Our target is holo-ACP synthase from Eubacteriales.

Here is its sequence: METLDRRFLQTEDPFYQMTYTEEEQLQGACSNDPSAYFCLRFAGKEAVFKALNTSPDTVRRWNQIEILNRATGAPLVNLYGDVKNAAARAGIKNIHLSLSYDKEYAVAFCVTSE

And here is the 72-residue minibinder we start from: YRLVFEAKPRYPGPPPKPGIAPDTTIDLNVKPEELSIVIRELKELRREFRRNGYHAHARATRDIIEVLEAMQ

Predicted complex (target, then binder):
Amino acid sequence: METLDRRFLQTEDPFYQMTYTEEEQLQGACSNDPSAYFCLRFAGKEAVFKALNTSPDTVRRWNQIEILNRATGAPLVNLYGDVKNAAARAGIKNIHLSLSYDKEYAVAFCVTSE
Amino acid sequence: YRLVFEAKPRYPGPPPKPGIAPDTTIDLNVKPEELSIVIRELKELRREFRRNGYHAHARATRDIIEVLEAMQ
């Protein structure tokens, strides 16, 4: 039985509360490798944020970018709050995300288009 | 178009604060006429991932190449 990384499950840590949504935390806790799961989600969030080409101050709560797994395994990107508004102001109509984890290294590709 | 590539090592604990961790970033504002050039560079990146045994990363690169090719 795999041991969950308790640092990633503790809701009292402000970093986790501001970085990951409740659903992301739940999916990560149930994954085979929670540390890799959260690392990959963070890499994905950074890729999405940069692809929006907006001020760093816009993302005060990284949990406004939510990355979930679809049943197919493909990432699902949801935007909320100030980040959603920033994407609208930038005219972003499409967000495509590709994620992979291999050999202790996370990779995220993000393409945005109008 | 914007294309962003992020590459990050695994963290032993919680991920670092945003903007603090060292990472490899490619951040491109791609004009439609430059799309074929970007696709060619991504194909070379995919080849490098395969050569070095990063097969999951090679598949992710192929997936984004397919997205960009559909835009041509």

Every structure and every effect on binding that follows is computed, and none is measured.

## Step 1: Arg2 and Thr25

We begin with R2Y+T25Q, and the predicted effect on binding is neutral. On the binder's first strand, Tyr2 keeps the arginine's contacts with target Ala51, Asn53 and Thr112 and adds a hydrogen bond to Asn53. In a binder loop, Gln25 gives up the threonine's hydrogen bond to target Lys50. Gain and loss may cancel, or neither may matter much. The starting sequence remains our working design, the one each new mutation is made on.

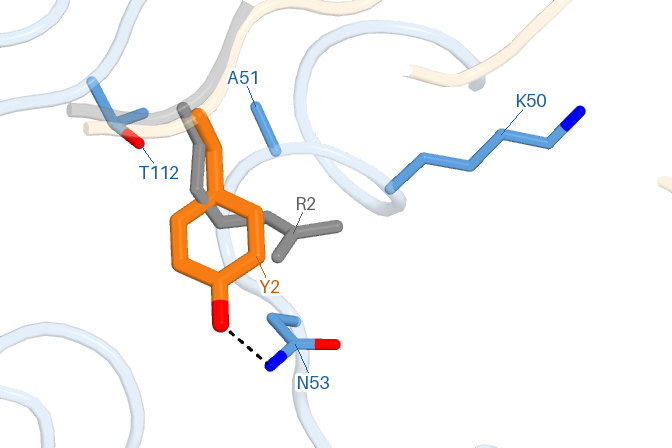
R2Y is shown with the old side chain in gray, the new one in orange, and target Lys50, Ala51, Asn53 and Thr112 in blue. Each close-up shows one of several predicted models, with close polar atoms joined by dashes; the text follows the consensus of the predictions, so the two can differ.

## Step 2: Phe5 and Leu68

With F5H+L68I, the binder is predicted to bind the target as before. His5, on the first strand, lies against target Val107 and Phe109 just as phenylalanine does. Ile68, on the second helix, takes over the leucine's contact with target Val111. Both replacements seem close enough in shape to cover the same surface, and we keep neither.

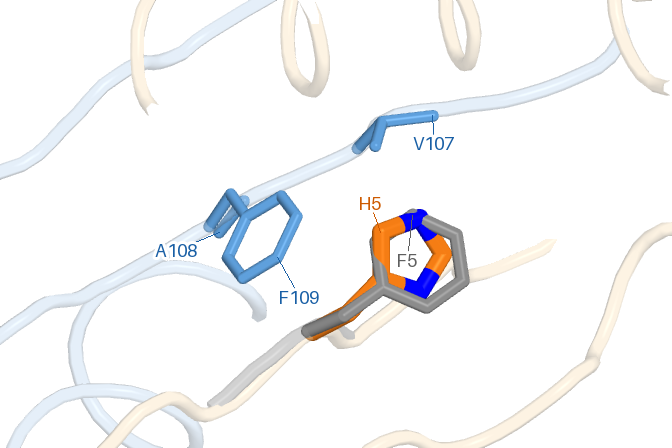
F5H is shown beside target Val107, Ala108 and Phe109.

## Step 3: Arg10

The R10K variant is expected to keep the affinity of the working design. In the loop after the first strand, binder Arg10 forms salt bridges with target Asp33 and Glu104 and a hydrogen bond with Tyr101. Lysine loses these, but still rests against Tyr101 and Glu104 and preserves the backbone hydrogen bond to Glu104. The arginine's polar side-chain contacts therefore look dispensable, though with nothing gained, Arg10 stays.

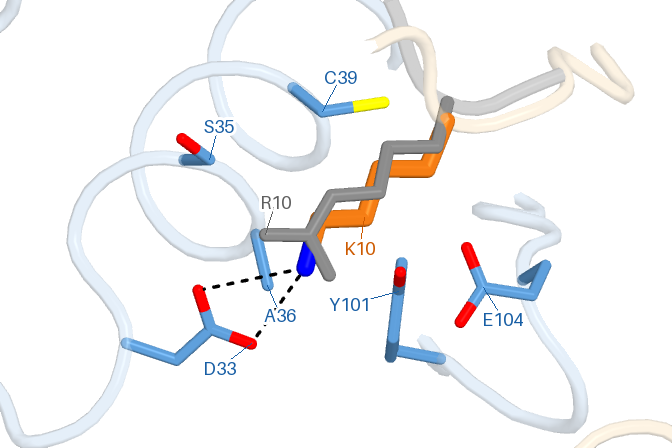
R10K appears among target residues including Asp33, Tyr101 and Glu104.

## Step 4: Pro14 and Pro16

Our calculations indicate that P14G+P16G favors complex formation. Beforehand, Pro14 in this binder loop leans on target Tyr16, while Pro16 only grazes target Phe15 and Phe42. Neither glycine holds a lasting contact.

So where might the benefit come from? Proline restricts the backbone and glycine frees it, so a looser loop may let the rest of the binder settle differently. Binder Arg2 gains a hydrogen bond to target Asn53, and binder Leu3 reaches target Phe109, although binder Lys8 loses some packing. We cannot separate the two mutations, and both enter the working design.

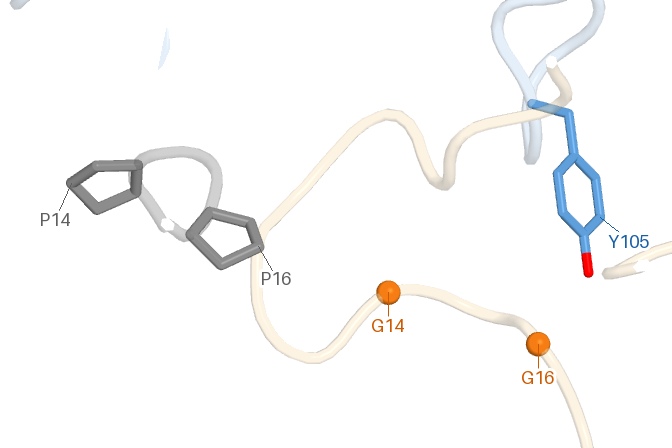
P14G+P16G is shown with target Tyr105, the old binder laid onto the new pose.

## Step 5: Ala60

Against the working design, A60V likely wins on predicted binding. From the binder's second helix, Ala60 scarcely reaches the target's sheet. Valine sits against target Ser98, Leu99, Ser100, Val107 and Phe109, and its extra methyl groups plausibly fill a gap over that partly hydrophobic surface. Because this is a single mutation, we can give it the credit. Val60 goes forward.

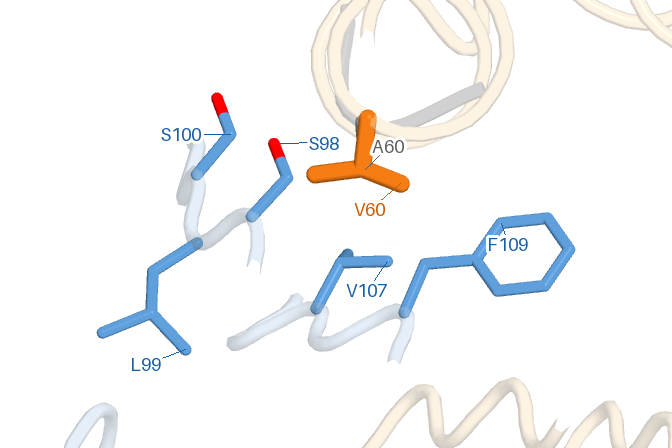
A60V faces target Ser98, Leu99, Ser100, Val107 and Phe109.

## Step 6: Tyr11 and Val60

Next comes Y11E+V60L, and the computed effect is strongly unfavorable for binding. The binder can no longer be placed reliably on the target, so we have no new contacts to read. In the working design, loop residue Tyr11 only brushes target Lys103, whereas Val60 is closely surrounded by the target's sheet. The longer leucine may overfill that space, but the new charge at position 11 could also be responsible. We discard both.

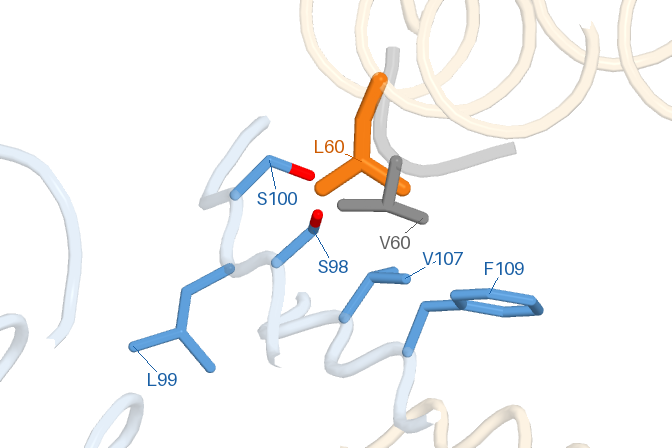
V60L is drawn with target Ser98, Leu99, Ser100, Val107 and Phe109.

## Step 7: Glu6

Carrying E6H, the binder is expected to bind about as readily as before. Glu6, on the first strand, makes a salt bridge with target Lys50 but sits near the like charge of target Glu46. Histidine gives up the bridge, hydrogen bonds to Glu46, and retains the backbone bond to target Ala108. Removing an attraction and a repulsion together may be an even trade. We keep Glu6.

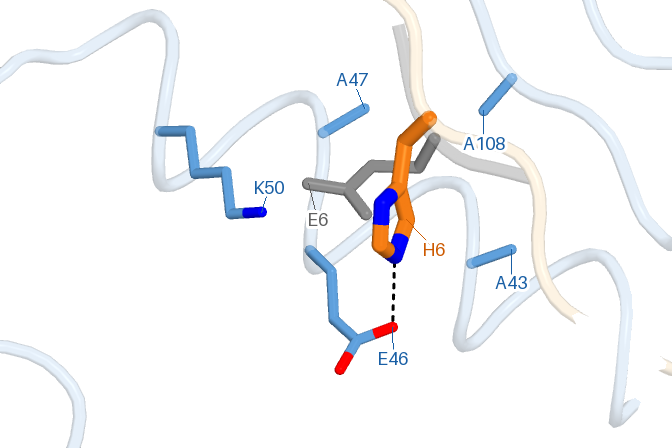
E6H is shown with target Ala43, Glu46, Ala47, Lys50 and Ala108.

## Step 8: Phe5 and Ala7

The F5M+A7L variant is predicted to match the working design's affinity. Both positions lie on the same face of the binder's first strand. Met5 touches target Val107 and Phe109, as phenylalanine does, and Leu7 touches Val107, as alanine does. The larger side chain at position 7 finds no new partner, and the pair is set aside.

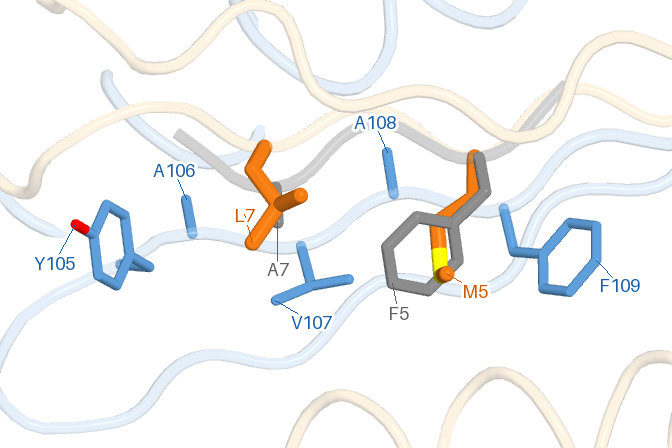
F5M+A7L lies along the target stretch from Tyr105 to Phe109.

## Step 9: Tyr1 and Pro12

By our calculations, Y1M+P12A promotes complex formation. At the tip of the binder's first strand, Tyr1 contacts target Ser113, while methionine also reaches target Val111, a suitable partner for a flexible hydrophobic chain. In the binder loop, Pro12 has no stable partner, and alanine only skims target Glu2 and Thr3. The benefit could come from the added packing, from a freer loop, or from both. The two mutations join the working design.

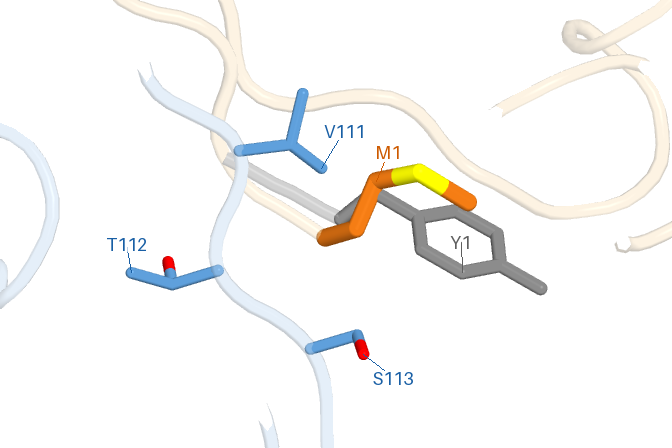
Y1M sits beside target Val111, Thr112 and Ser113.

## Step 10: Phe5 alone

Compared with the working design, F5M likely comes out ahead on modelled binding. Its partners are still target Val107 and Phe109, so they alone do not explain the gain. Elsewhere, binder Ala56 picks up a contact with Val107 and a backbone hydrogen bond to target Asp102. Perhaps the pliable methionine lets the second helix seat better than a rigid ring does.

Remember that this mutation is part of a neutral pair in step 8. Leu7 may mask its benefit there, or the benefit may depend on the mutations from step 9. We now adopt Met5.

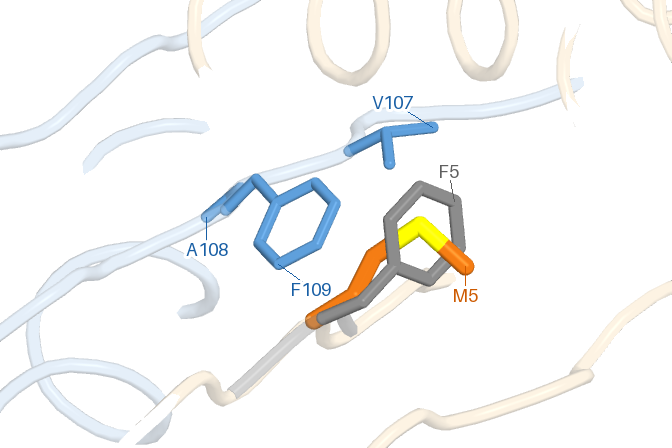
F5M is shown against target Val107, Ala108 and Phe109.

## Step 11: Ala56

For A56L, the predicted effect is unfavorable for binding. Early in the binder's second helix, Ala56 nestles among target Ser100, Tyr101, Asp102 and Val107. Leucine adds target Tyr105 but loses the backbone hydrogen bond to Asp102. Meanwhile, binder His57 loses its contact with Tyr105, and binder Arg59 loses its hydrogen bond to the Tyr101 backbone. The extra bulk seems to displace its neighbors, so Ala56 stays.

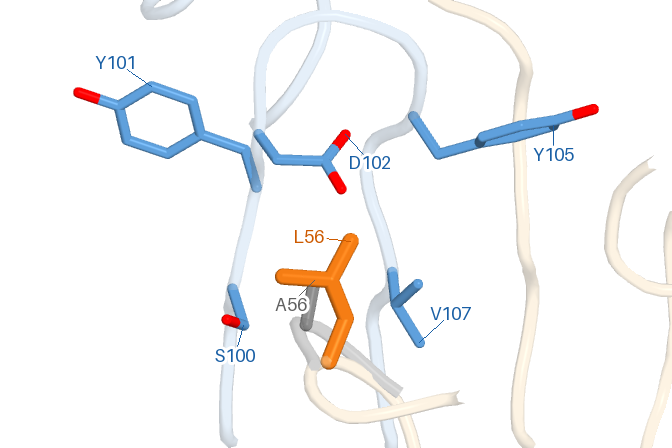
A56L appears among target Ser100, Tyr101, Asp102, Tyr105 and Val107.

## Step 12: Val67

With V67I in place, the modelled binder engages the target much as before. Valine and isoleucine both rest on target His96 from the far end of the second helix. The added carbon reaches nothing new, and we retain Val67.

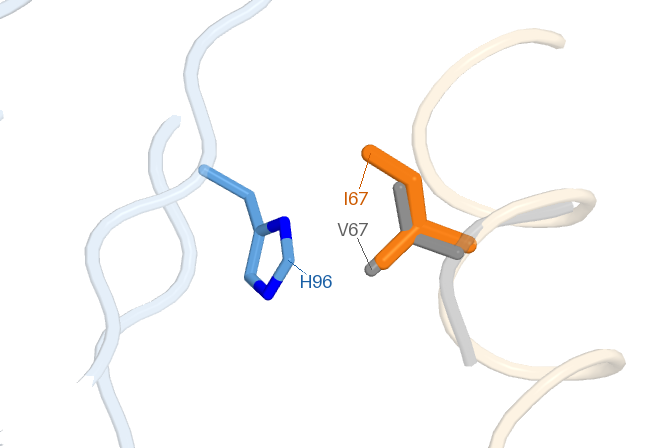
V67I is shown next to target His96.

## Step 13: Leu42

The L42T variant is expected to hold the same affinity as the working design. Leu42 reaches from the binder's first helix to target Phe109, and the shorter, more polar threonine loses that contact. Other binder side chains also cover Phe109, which may be why the loss is tolerated. Leu42 remains.

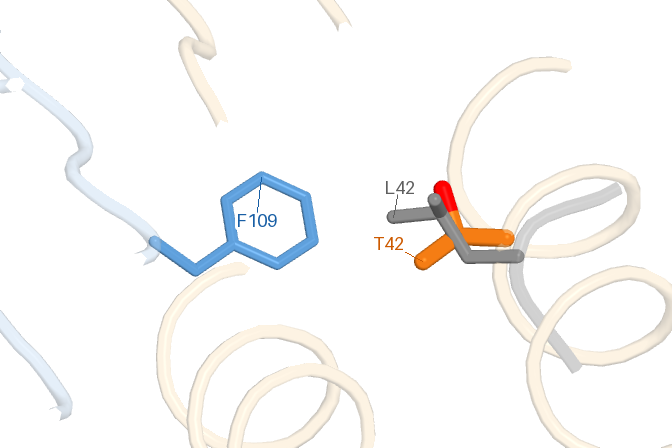
L42T is drawn with target Phe109.

## Step 14: Lys8 and Val60

Our calculations indicate that K8L+V60D disfavors complex formation. On the binder's first strand, Leu8 trades the lysine's salt bridge with target Glu46 for packing against target Cys39 and Phe42. On the second helix, Asp60 hydrogen bonds to target Ser98 and Ser100, but loses Val107 and brings a charge beside Phe109. Binder Leu3 also comes away from target Phe109 and Val111.

Burying a carboxylate may cost more than those hydrogen bonds repay, although the lost salt bridge could contribute too. Neither mutation is kept.

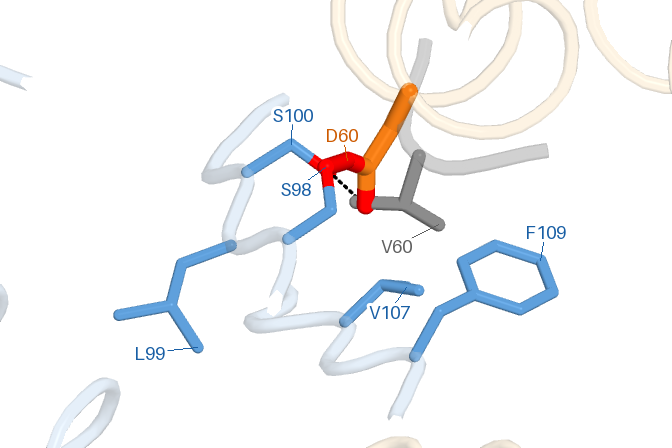
V60D faces target Ser98, Leu99, Ser100, Val107 and Phe109.

## Step 15: Asp63 and Leu68

Against the working design, D63P+L68M likely ties on predicted binding. Both are in the binder's second helix. Pro63 still touches target Ser98 but lacks the aspartate's hydrogen bond, and Met68 loses the leucine's contact with target Val111. New backbone hydrogen bonds from binder Pro15 and Gly16 to target Tyr16 and Tyr20 may compensate. Proline usually strains a helix, so a tie here should not reassure us about folding. We leave both behind.

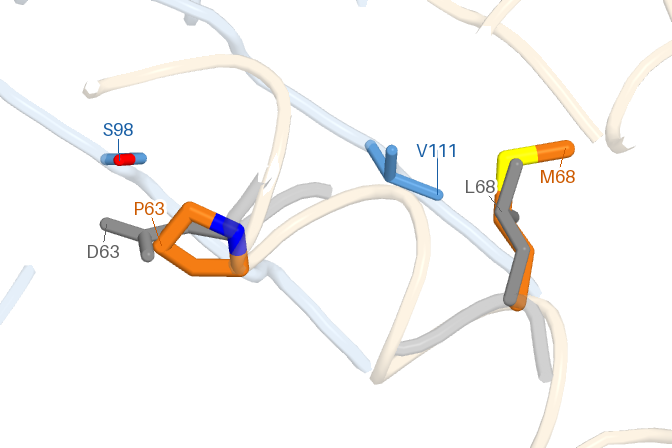
D63P+L68M is shown with target Ser98 and Val111.

## Step 16: Leu42 again

Now take L42I, whose computed effect on binding is neutral. Isoleucine branches closer to the backbone of the first helix and makes only glancing contact with target Phe109, while binder Ile64 gains a contact with target Ser98. As with threonine, close packing from position 42 appears optional. The working design is unchanged.

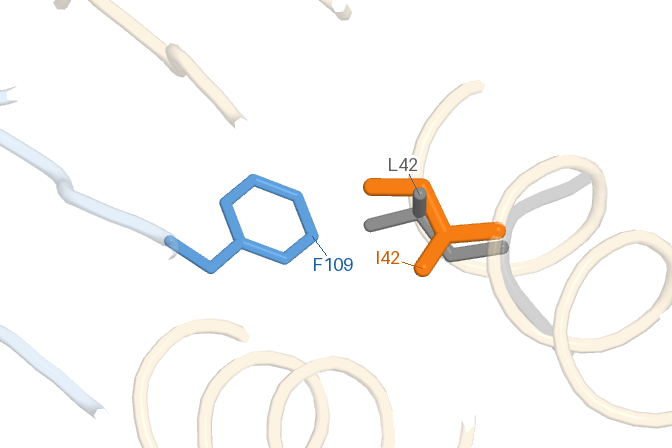
L42I appears with target Phe109.

## Step 17: Tyr54 and Val67

Given Y54M+V67I, the binder is predicted to bind as it did before. In the loop leading into the second helix, Tyr54 lies against target Tyr105, whereas methionine leaves it and just grazes target Asp102. Binder Ile67 again meets target His96. Since V67I alone is neutral, the ring at position 54 seems dispensable too. We take neither mutation.

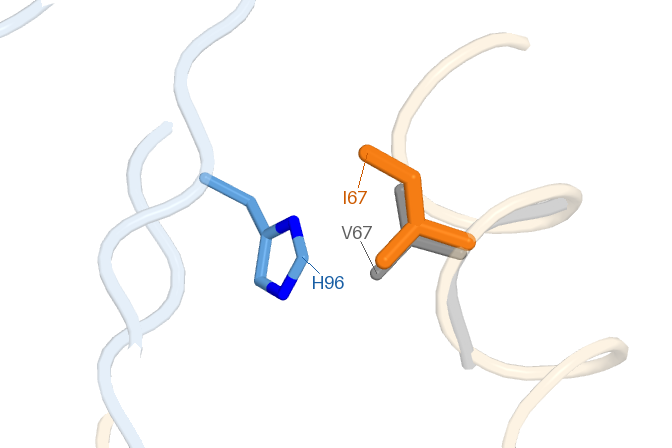
V67I is drawn beside target His96.

## What this target wants

The best design overall is the one from step 10, carrying Y1M+F5M+P12A+P14G+P16G+A60V. It is predicted to bind far better than the start, with a confidently modelled interface.

Here is its sequence: MRLVMEAKPRYAGGPGKPGIAPDTTIDLNVKPEELSIVIRELKELRREFRRNGYHAHARVTRDIIEVLEAMQ

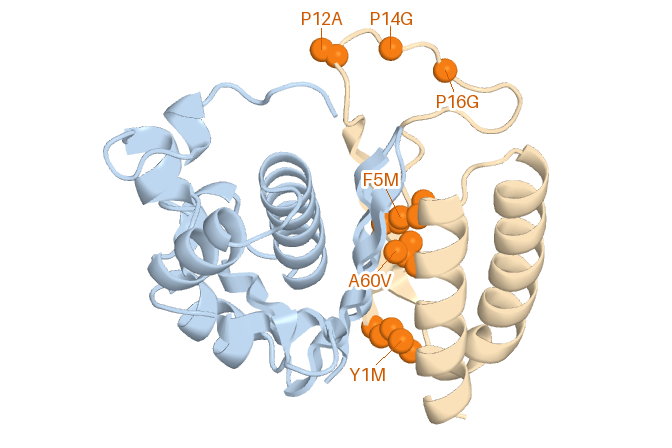
The whole final complex shows the target in pale blue and the binder in pale orange, with side chains that differ from the start as orange spheres.

The predictions favor a binder whose first strand pairs with the target's sheet, through backbone hydrogen bonds from binder positions 2, 4, 6 and 8, and loop position 10, to target Thr112, Cys110, Ala108, Ala106 and Glu104. Between these, hydrophobic side chains at binder positions 1, 3, 5 and 7 cover target Val111, Phe109 and Val107, with methionine preferred at 5 in the final setting. The salt bridges from binder Glu6 and Arg10 can each be given up, while Lys8, which also makes one, is never mutated on its own.

On the second helix, the predictions favor a close match in size: a small alanine at 56 and a compact, nonpolar valine at 60. They argue against leucine at 56 and, less certainly because other mutations accompany them, against leucine or aspartate at 60.

They also favor the variants that replace binder prolines 12, 14 and 16 with small residues, though no one of those mutations is isolated. Binder positions 42, 54 and 67 tolerate the substitutions we have seen without benefit. The clearest predicted gains come from fitting positions 5 and 60 to the hydrophobic patch at target Val107 and Phe109.